The starting design is a 65-residue helical minibinder set against an L,D-TPase catalytic domain-containing protein from unclassified Candidatus Aminicenantes. Every structure and every effect on binding described here is predicted by computation, not measured.

Target sequence: MADSKKRGGTALIVSKLERRLAVYKNGNLFRTYDIGLGFNGLADKRYAGDNATPEGRYAIVRKIPSSLYHKALLINYPNDEDRRWFARERAKGNIPRSVGIGGDIEIHGGGQDSLTRGCVSLDNDKMDELYALVTVGTPVTIIGTMELENYVLKTIKDD

Starting binder sequence: MPITDDELVDLIVELNRDGAYDSLDDLFERVEPDPEEVERLFNGEMTLEEARALIERLREEAARQ

Structure prediction before any mutation:
Amino acid sequence: MADSKKRGGTALIVSKLERRLAVYKNGNLFRTYDIGLGFNGLADKRYAGDNATPEGRYAIVRKIPSSLYHKALLINYPNDEDRRWFARERAKGNIPRSVGIGGDIEIHGGGQDSLTRGCVSLDNDKMDELYALVTVGTPVTIIGTMELENYVLKTIKDD
Amino acid sequence: MPITDDELVDLIVELNRDGAYDSLDDLFERVEPDPEEVERLFNGEMTLEEARALIERLREEAARQ
Repeated sequence: MADSKKRGGTALIVSKLERRLAVYKNGNLFRTYDIGLGFNGLADKRYAGDNATPEGRYAIVRKIPSSLYHKALLINYPNDEDRRWFARERAKGNIPRSVGIGGDIEIHGGGQDSLTRGCVSLDNDKMDELYALVTVGTPVTIIGTMELENYVLKTIKDD
Repeated sequence: MPITDDELVDLIVELNRDGAYDSLDDLFERVEPDPEEVERLFNGEMTLEEARALIERLREEAARQ
């Protein structure tokens, strides 16, 4: 039921292809921001240390008002889909057994031109805006290969 | 003159300069204002003065909880 209380609220969509984060309020586009990605960010994140920004459906699980990168929003990477993918790839021998799946993926300040280890970064003033617009539980969808507009249209039609 | 999205965001940040609230969504969840007021705020149906008064009211009400 917590999800139903937030249906009219805020949702975030990150387009890695366009390097943009979009804020939706009540199903309508409200703001977009330029963002930085991991050093290997266009690849989907596969394991700890790959510097990739993950793709999937996430949610904000913690807001951090004072961090090394100004402010931060922790998301719930890895999710169940990430864990299933990781297990399959490890079984195939594509991931060294000494390497974990990783974690601690944030949306944070520090500069939209910054290269990260996998996090999504914004300029500090834009991070102030975003931080004030979202709460714990705000959904965050990160897409890699589809343009933002096309993803939104597909989601509306499927619903 | 209706508030623009840029003016609204500037106002939200301005009114949270000292960390007075966690986020606008948190204010909405705590105070539960009339949904029509919330809709008018984001649809550009309020003036800057009206938007400021609304957010200030929500902030004050949340602080008393």

The binder's first helix lies across a target strand and helix. Its Asp5, Leu8 and Val9 rest on target Phe30, Asp6 forms a salt bridge with target Arg31, and Val9, Asp10 and Val13 lie near target Glu129. In the following loop, binder Asp22 pairs with target Lys63, and Ser23 hydrogen-bonds to the backbone of target Val134. From the second helix, Asp25 engages target Thr10, Lys25 and Thr135, while Phe42 in the third helix leans on target Lys25 and Phe30. All substitutions below are in the binder, and each design is built on and compared with the best design so far.

## Design 1: position 13

Val13→Asn gives a large predicted loss. The valine, in the first helix, rests against target Glu129, whereas the variant has no reliable placement on the target. Asparagine is more polar and may be a poor replacement for a compact hydrophobic group here. The starting design is kept.

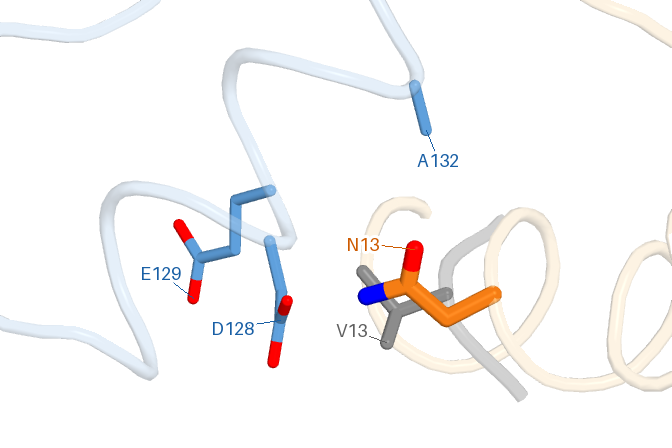
Val13→Asn near target Asp128, Glu129 and Ala132, with the old side chain gray, the new one orange and target residues blue. The close-ups each come from a single predicted structure, whose polar contacts are dashed; some don't hold up in repeat predictions, and the text doesn't count them.

## Design 2: positions 5 and 12

Together, Asp5→Asn and Ile12→Ala produce a predicted gain. Asn5 stays against target Phe30 and adds a hydrogen bond to its backbone, which an amide can donate and a carboxylate cannot. Ala12 settles onto target Ala132, which isoleucine only grazed, suggesting a closer approach of the helices. Binder Val9 also reaches target Leu133, Asp10 moves away from the like charge of target Glu129, and Asp26 takes over from Asp22 in the salt bridge to target Lys63. The two substitutions cannot be credited separately, and both are carried forward.

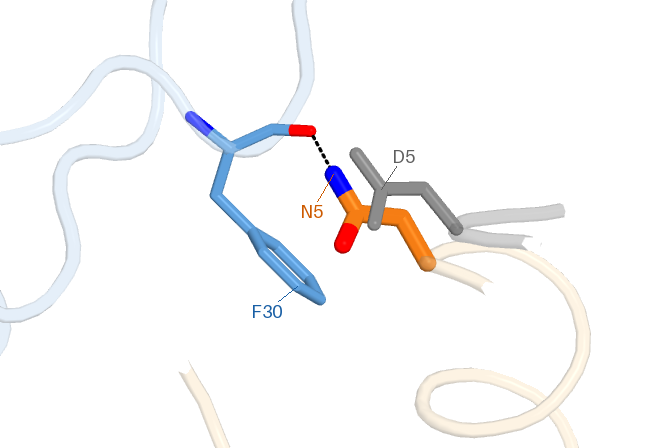
Asp5→Asn beside target Phe30.

## Design 3: position 23

A large predicted loss follows Ser23→Pro. This loop serine contacts target Ala132 and Leu133 and hydrogen-bonds to the Val134 backbone; with proline, no dependable binding arrangement emerges. Proline has neither a hydroxyl nor a backbone NH and restricts the loop's shape, any of which could disturb this close fit.

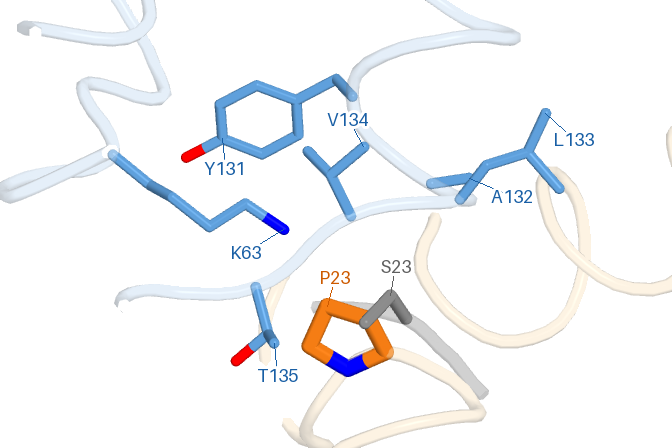
Ser23→Pro with target Lys63 and the stretch from Tyr131 to Thr135.

## Design 4: position 39

Glu39→Leu leads to a predicted loss. Both side chains, on the third helix, only brush target Asn26, so local contacts do not explain it. Elsewhere, binder Ala12 leaves target Ala132, Asp26 loses its salt bridge to target Lys63, and Asp10 again approaches target Glu129, suggesting a less favorable seating.

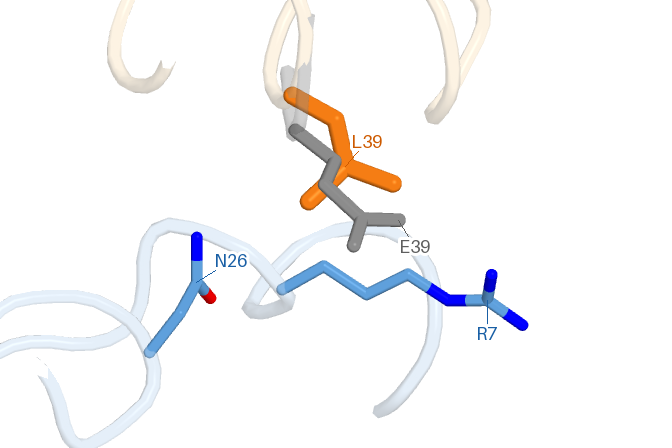
Glu39→Leu near target Arg7 and Asn26.

## Design 5: position 28

With Phe28→Met, the result is a predicted loss. The phenylalanine makes only glancing contact with target Arg7, and methionine makes none consistently. Binder Asp26 loses its bonds to target Lys63 and Thr135, so the ring may help position the second helix.

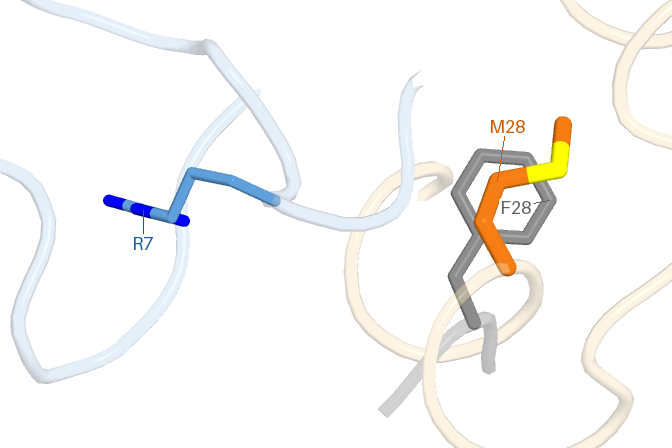
Phe28→Met near target Arg7.

## Design 6: positions 8 and 39

Leu8→Met combined with Glu39→Pro brings a predicted loss. Met8 still lies on target Phe30 and Pro39 still skims target Asn26, but binder Asp26 loses its salt bridge to target Lys63. Proline may strain the third helix, or flexible methionine may fit the aromatic ring less well; the design does not distinguish these.

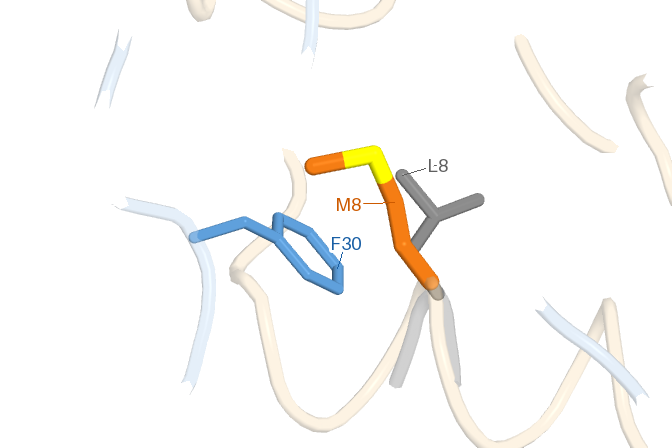
Leu8→Met beside target Phe30.

## Design 7: position 24

Leu24→Pro registers as a predicted loss. Either residue, at the start of the second helix, makes little contact with target Ala132. The neighbors shift, however: binder Ser23 comes off Ala132, and Val13 moves onto it from target Glu129. A changed backbone or the missing leucine bulk may be responsible.

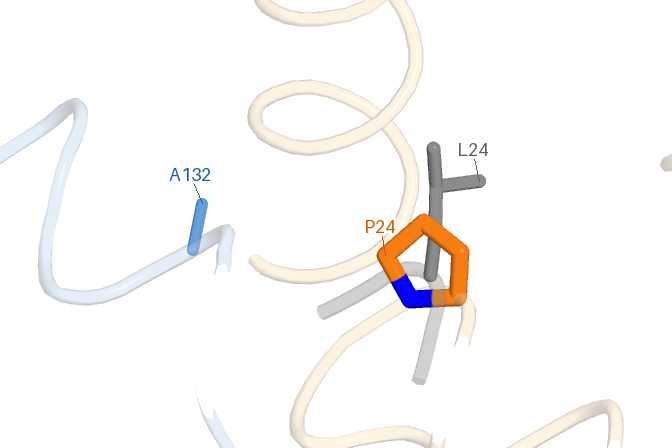
Leu24→Pro near target Ala132.

## Design 8: position 42

Phe42→Trp yields a predicted gain. Tryptophan keeps the contacts with target Lys25 and Phe30 and extends to Leu133, while the backbone of binder Glu39 gains a hydrogen bond to target Asn26. The larger ring probably fills more of the hydrophobic surface between the target's strands and helix. This becomes the best design so far.

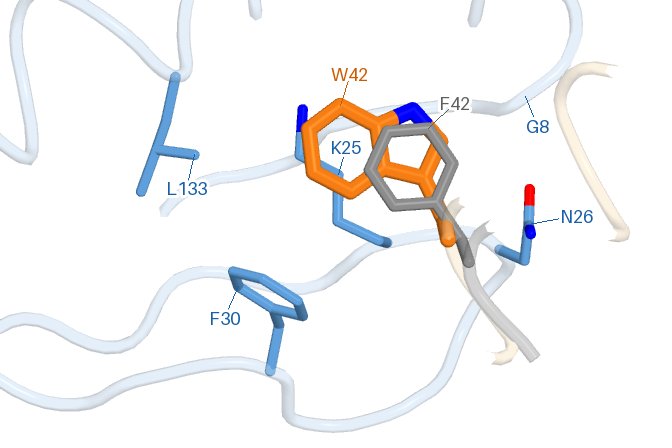
Phe42→Trp among target Gly8, Lys25, Asn26, Phe30 and Leu133.

## Design 9: positions 32 and 38

Glu32→Asp and Val38→Ser together cause a large predicted loss. Loop position 32 has no lasting target contact in either form, and Ser38 gives up the valine's faint contacts with target Gly8 and Asn26. These changes seem too small to explain the result. An indirect effect is plausible, since binder Ala12 leaves target Ala132 and Asp26 releases target Lys63 and Thr135.

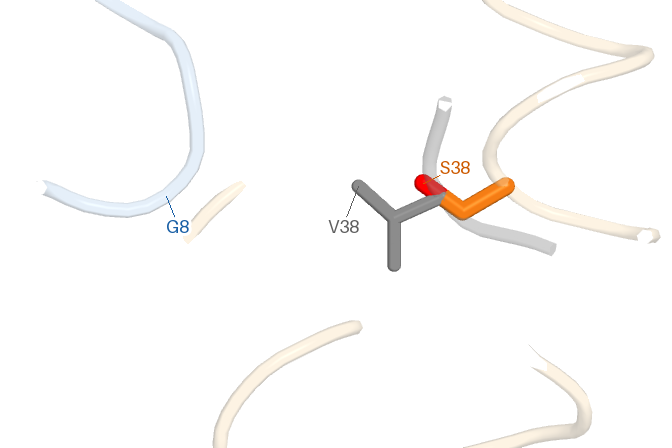
Val38→Ser near target Gly8.

## Design 10: positions 13, 22 and 25

The combination of Val13→Met, Asp22→Val and Asp25→Tyr gives a large predicted loss, and the binder can no longer be placed with confidence. Previously, Val13 met target Glu129, Asp22 lay against target Lys63 and Tyr131, and Asp25 bonded to target Thr10 and Lys25. Removing two carboxylates beside lysines while adding bulk is a likely cause, though no single substitution is isolated.

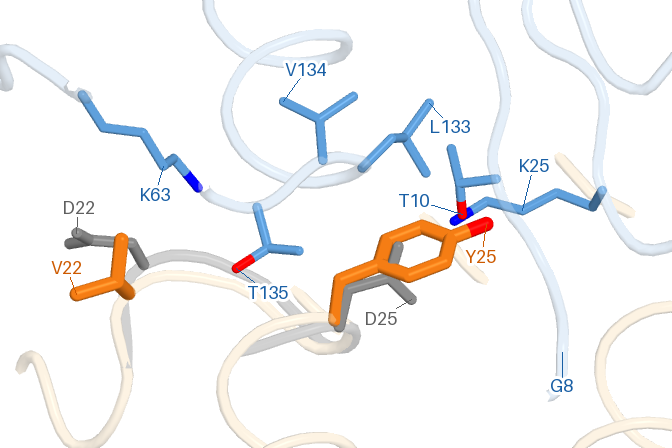
Asp25→Tyr and Asp22→Val, laid onto the earlier design's pose, with target Thr10, Lys25, Lys63 and Thr135 among the residues drawn.

## Design 11: positions 8, 22 and 29

Leu8→Phe, Asp22→Glu and Glu29→Gln amount to a large predicted loss. The modelled placement is too uncertain to assign new contacts. Leu8 had rested on target Phe30 and Asp22 on target Lys63 and Tyr131, while Glu29 was peripheral. Larger side chains at positions 8 and 22 may crowd the interface, even though the charge at 22 is preserved.

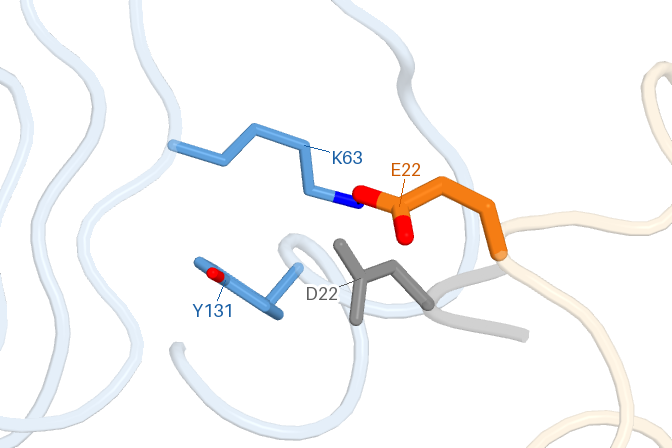
Asp22→Glu near target Lys63 and Tyr131.

## Design 12: positions 9, 16 and 39

A predicted gain comes from Val9→Ile, Asn16→Glu and Glu39→Ile. Ile9 meets the same target residues as valine (Phe30, Arg31, Glu129 and Leu133), and its extra carbon may fill that space better. Glu16 lies firmly against target Tyr131 and Ala132, which the shorter asparagine hardly reached. Ile39 stays on target Asn26 without the earlier backbone hydrogen bond, and binder Asp22 regains one to target Lys63. All three are carried forward, with their individual contributions unresolved.

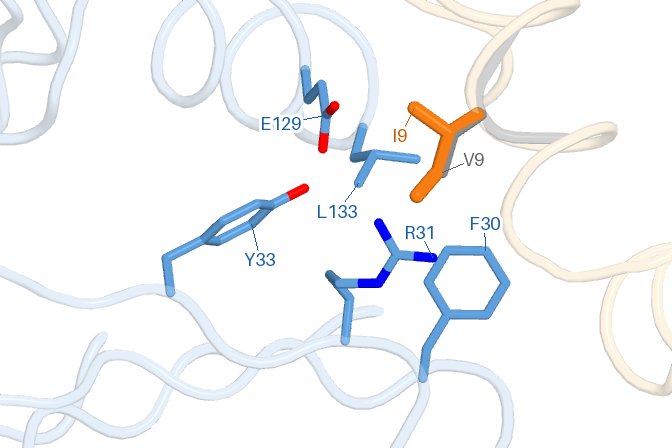
Val9→Ile among target Phe30, Arg31, Tyr33, Glu129 and Leu133.

## Design 13: position 20

Ala20→Ile leaves predicted binding essentially unchanged. Neither residue at this loop position holds a contact with the target, and losing the hydrogen bond from binder Asp26 to target Thr135 has little apparent cost. Alanine is retained.

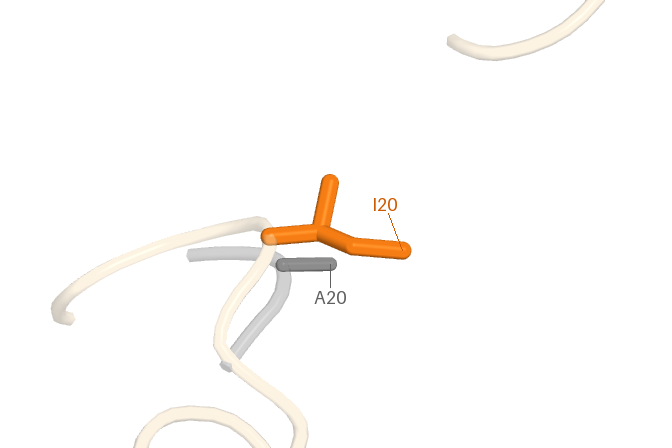
Ala20→Ile, with no target residue close enough to be drawn.

## Design 14: positions 13, 23 and 29

Val13→Gln, Ser23→Asn and Glu29→Lys result in a large predicted loss. Positions 13 and 29 touch the target only lightly before and after. Asn23 keeps the hydrogen bond to the target Val134 backbone but loses contact with Ala132, and binder Asp22 detaches from target Lys63. That hydrogen bond alone is thus not enough, and the loop may need a residue as small as serine, although the other substitutions could contribute.

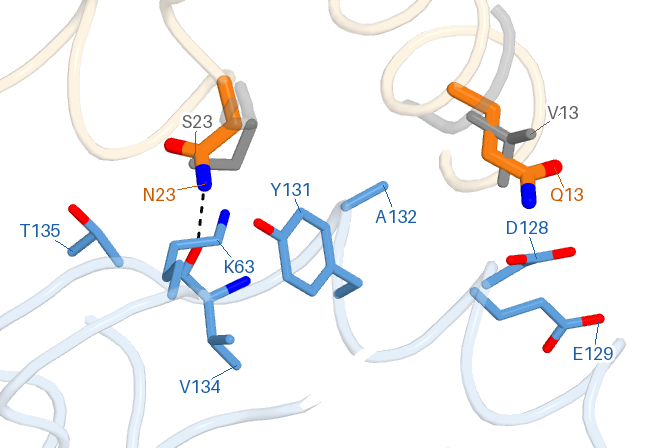
Ser23→Asn and Val13→Gln, with target Lys63, Glu129, Ala132 and Val134 among the residues drawn.

## Design 15: positions 5, 16 and 43

For Asn5→Trp, Glu16→Pro and Asn43→Ser, the outcome is a large predicted loss. Trp5 contacts target Phe30 but lacks the hydrogen bond to its backbone. Pro16 abandons target Tyr131 and Ala132 and probably distorts the first helix. Ser43 hydrogen-bonds to target Asn26 in place of Asn28. Any of these could contribute.

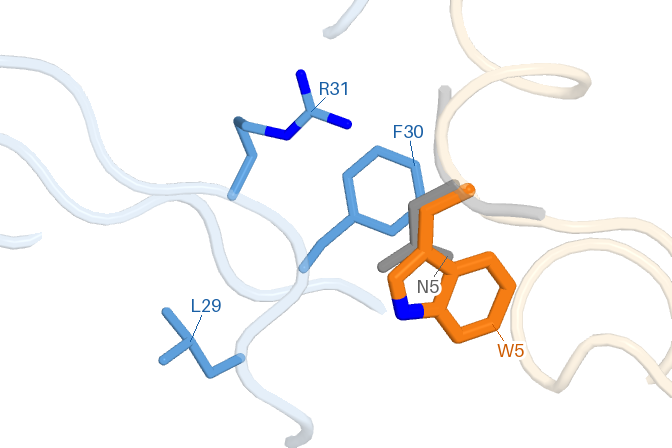
Asn5→Trp beside target Leu29, Phe30 and Arg31.

## Design 16: position 58

Leu58→Ala is neutral for predicted binding. This fourth-helix position has no persistent target contact with either side chain, which likely explains the tolerance. The substitution is not carried forward.

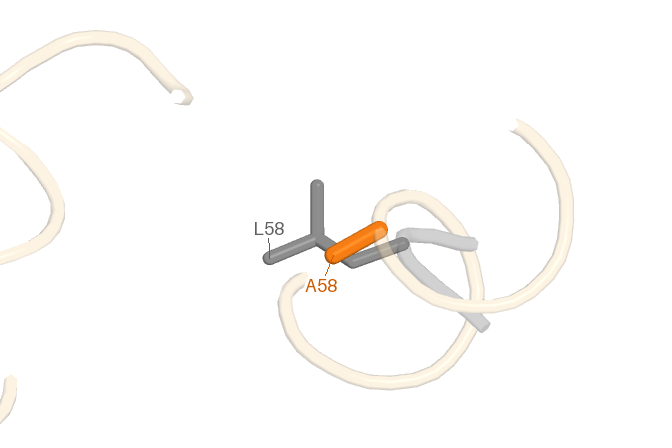
Leu58→Ala, with no target residue within drawing range.

## Design 17: positions 2 and 21

Pro2→Leu with Tyr21→Phe makes no appreciable difference to predicted binding. Both are loop positions that form no stable contact with the target before or after. The best design so far stands.

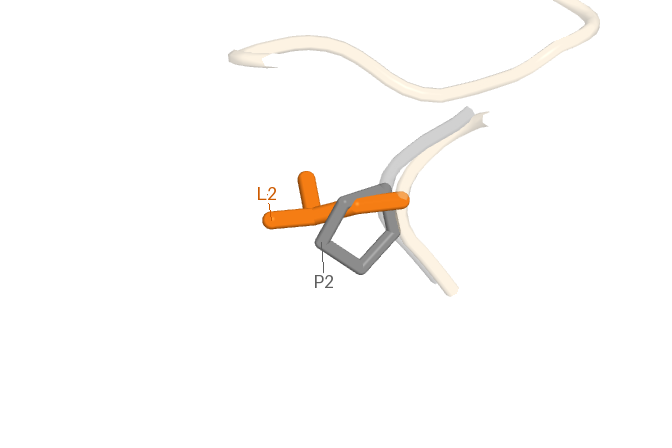
Pro2→Leu, with no target residue near enough to show.

## Design 18: positions 23 and 26

Ser23→Phe and Asp26→Ala incur a large predicted loss and leave the binder without a well-defined position. Ser23 had fitted against target Ala132 and the Val134 backbone, and Asp26 had bonded to target Lys63 and Thr135. Phenylalanine is probably too bulky for the serine's place, and alanine cannot supply the aspartate's polar interactions.

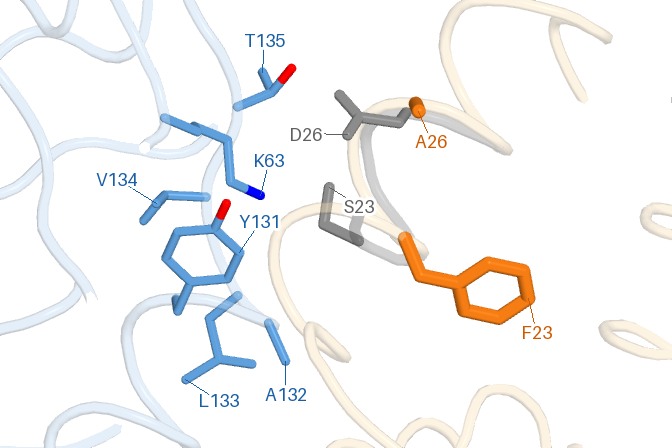
Ser23→Phe and Asp26→Ala, laid onto the earlier design's pose, with target Lys63 and Tyr131 to Thr135.

## Design 19: positions 25, 26 and 39

Asp25→Gln, Asp26→Gln and Ile39→Phe produce a large predicted loss. Gln25 keeps the hydrogen bond to target Thr10 but loses the salt bridge to target Lys25. Gln26 bonds to neither target Lys63 nor Thr135, while Phe39 remains on target Asn26. New salt bridges from binder Glu16 to target Lys71 and from Asp22 to target Lys63 do not compensate. This suggests that the second helix needs its negative charges, although Phe39 may share responsibility.

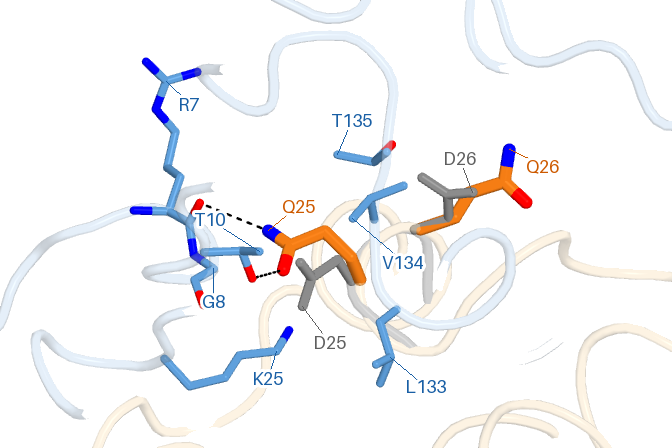
Asp25→Gln and Asp26→Gln, with target Thr10, Lys25, Val134 and Thr135 among the residues drawn.

## The best design and what the target favors

Design 12 is the best overall, with a confidently modelled interface and a large predicted gain over the start. It carries Asp5→Asn, Val9→Ile, Ile12→Ala, Asn16→Glu, Glu39→Ile and Phe42→Trp.

Final binder sequence: MPITNDELIDLAVELERDGAYDSLDDLFERVEPDPEEVIRLWNGEMTLEEARALIERLREEAARQ

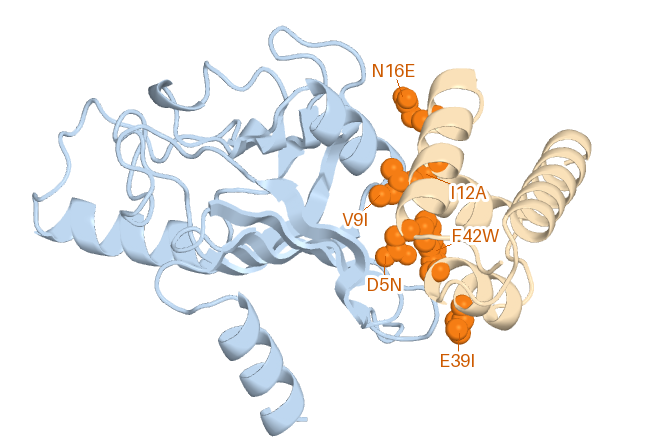
The final complex, with the target pale blue, the binder pale orange and side chains that differ from the start as orange spheres.

The predictions favor hydrophobic cover over target Phe30 and Leu133, supplied by binder Leu8, Ile9 and Trp42; the tryptophan is the only gain traced to a single substitution. Along the target helix, they favor a small residue at binder position 12, compact valine at 13 and a longer reach at 16. Around this core, Asn5 bonds to the target Phe30 backbone and Asp6 pairs with target Arg31. Binder Ser23 fits against the target Val134 backbone, and the short acidic side chains of Asp22, Asp25 and Asp26 face target Lys63 and Lys25.

The predictions disfavor replacing binder Val13 or Ser23, neutralizing those aspartates, or introducing proline at positions 16, 23, 24 or 39, although several of these changes appear only in combination. Slight contact does not make a residue expendable, as binder Phe28 shows, while positions 2, 20, 21 and 58 tolerate the substitutions tried with no predicted benefit.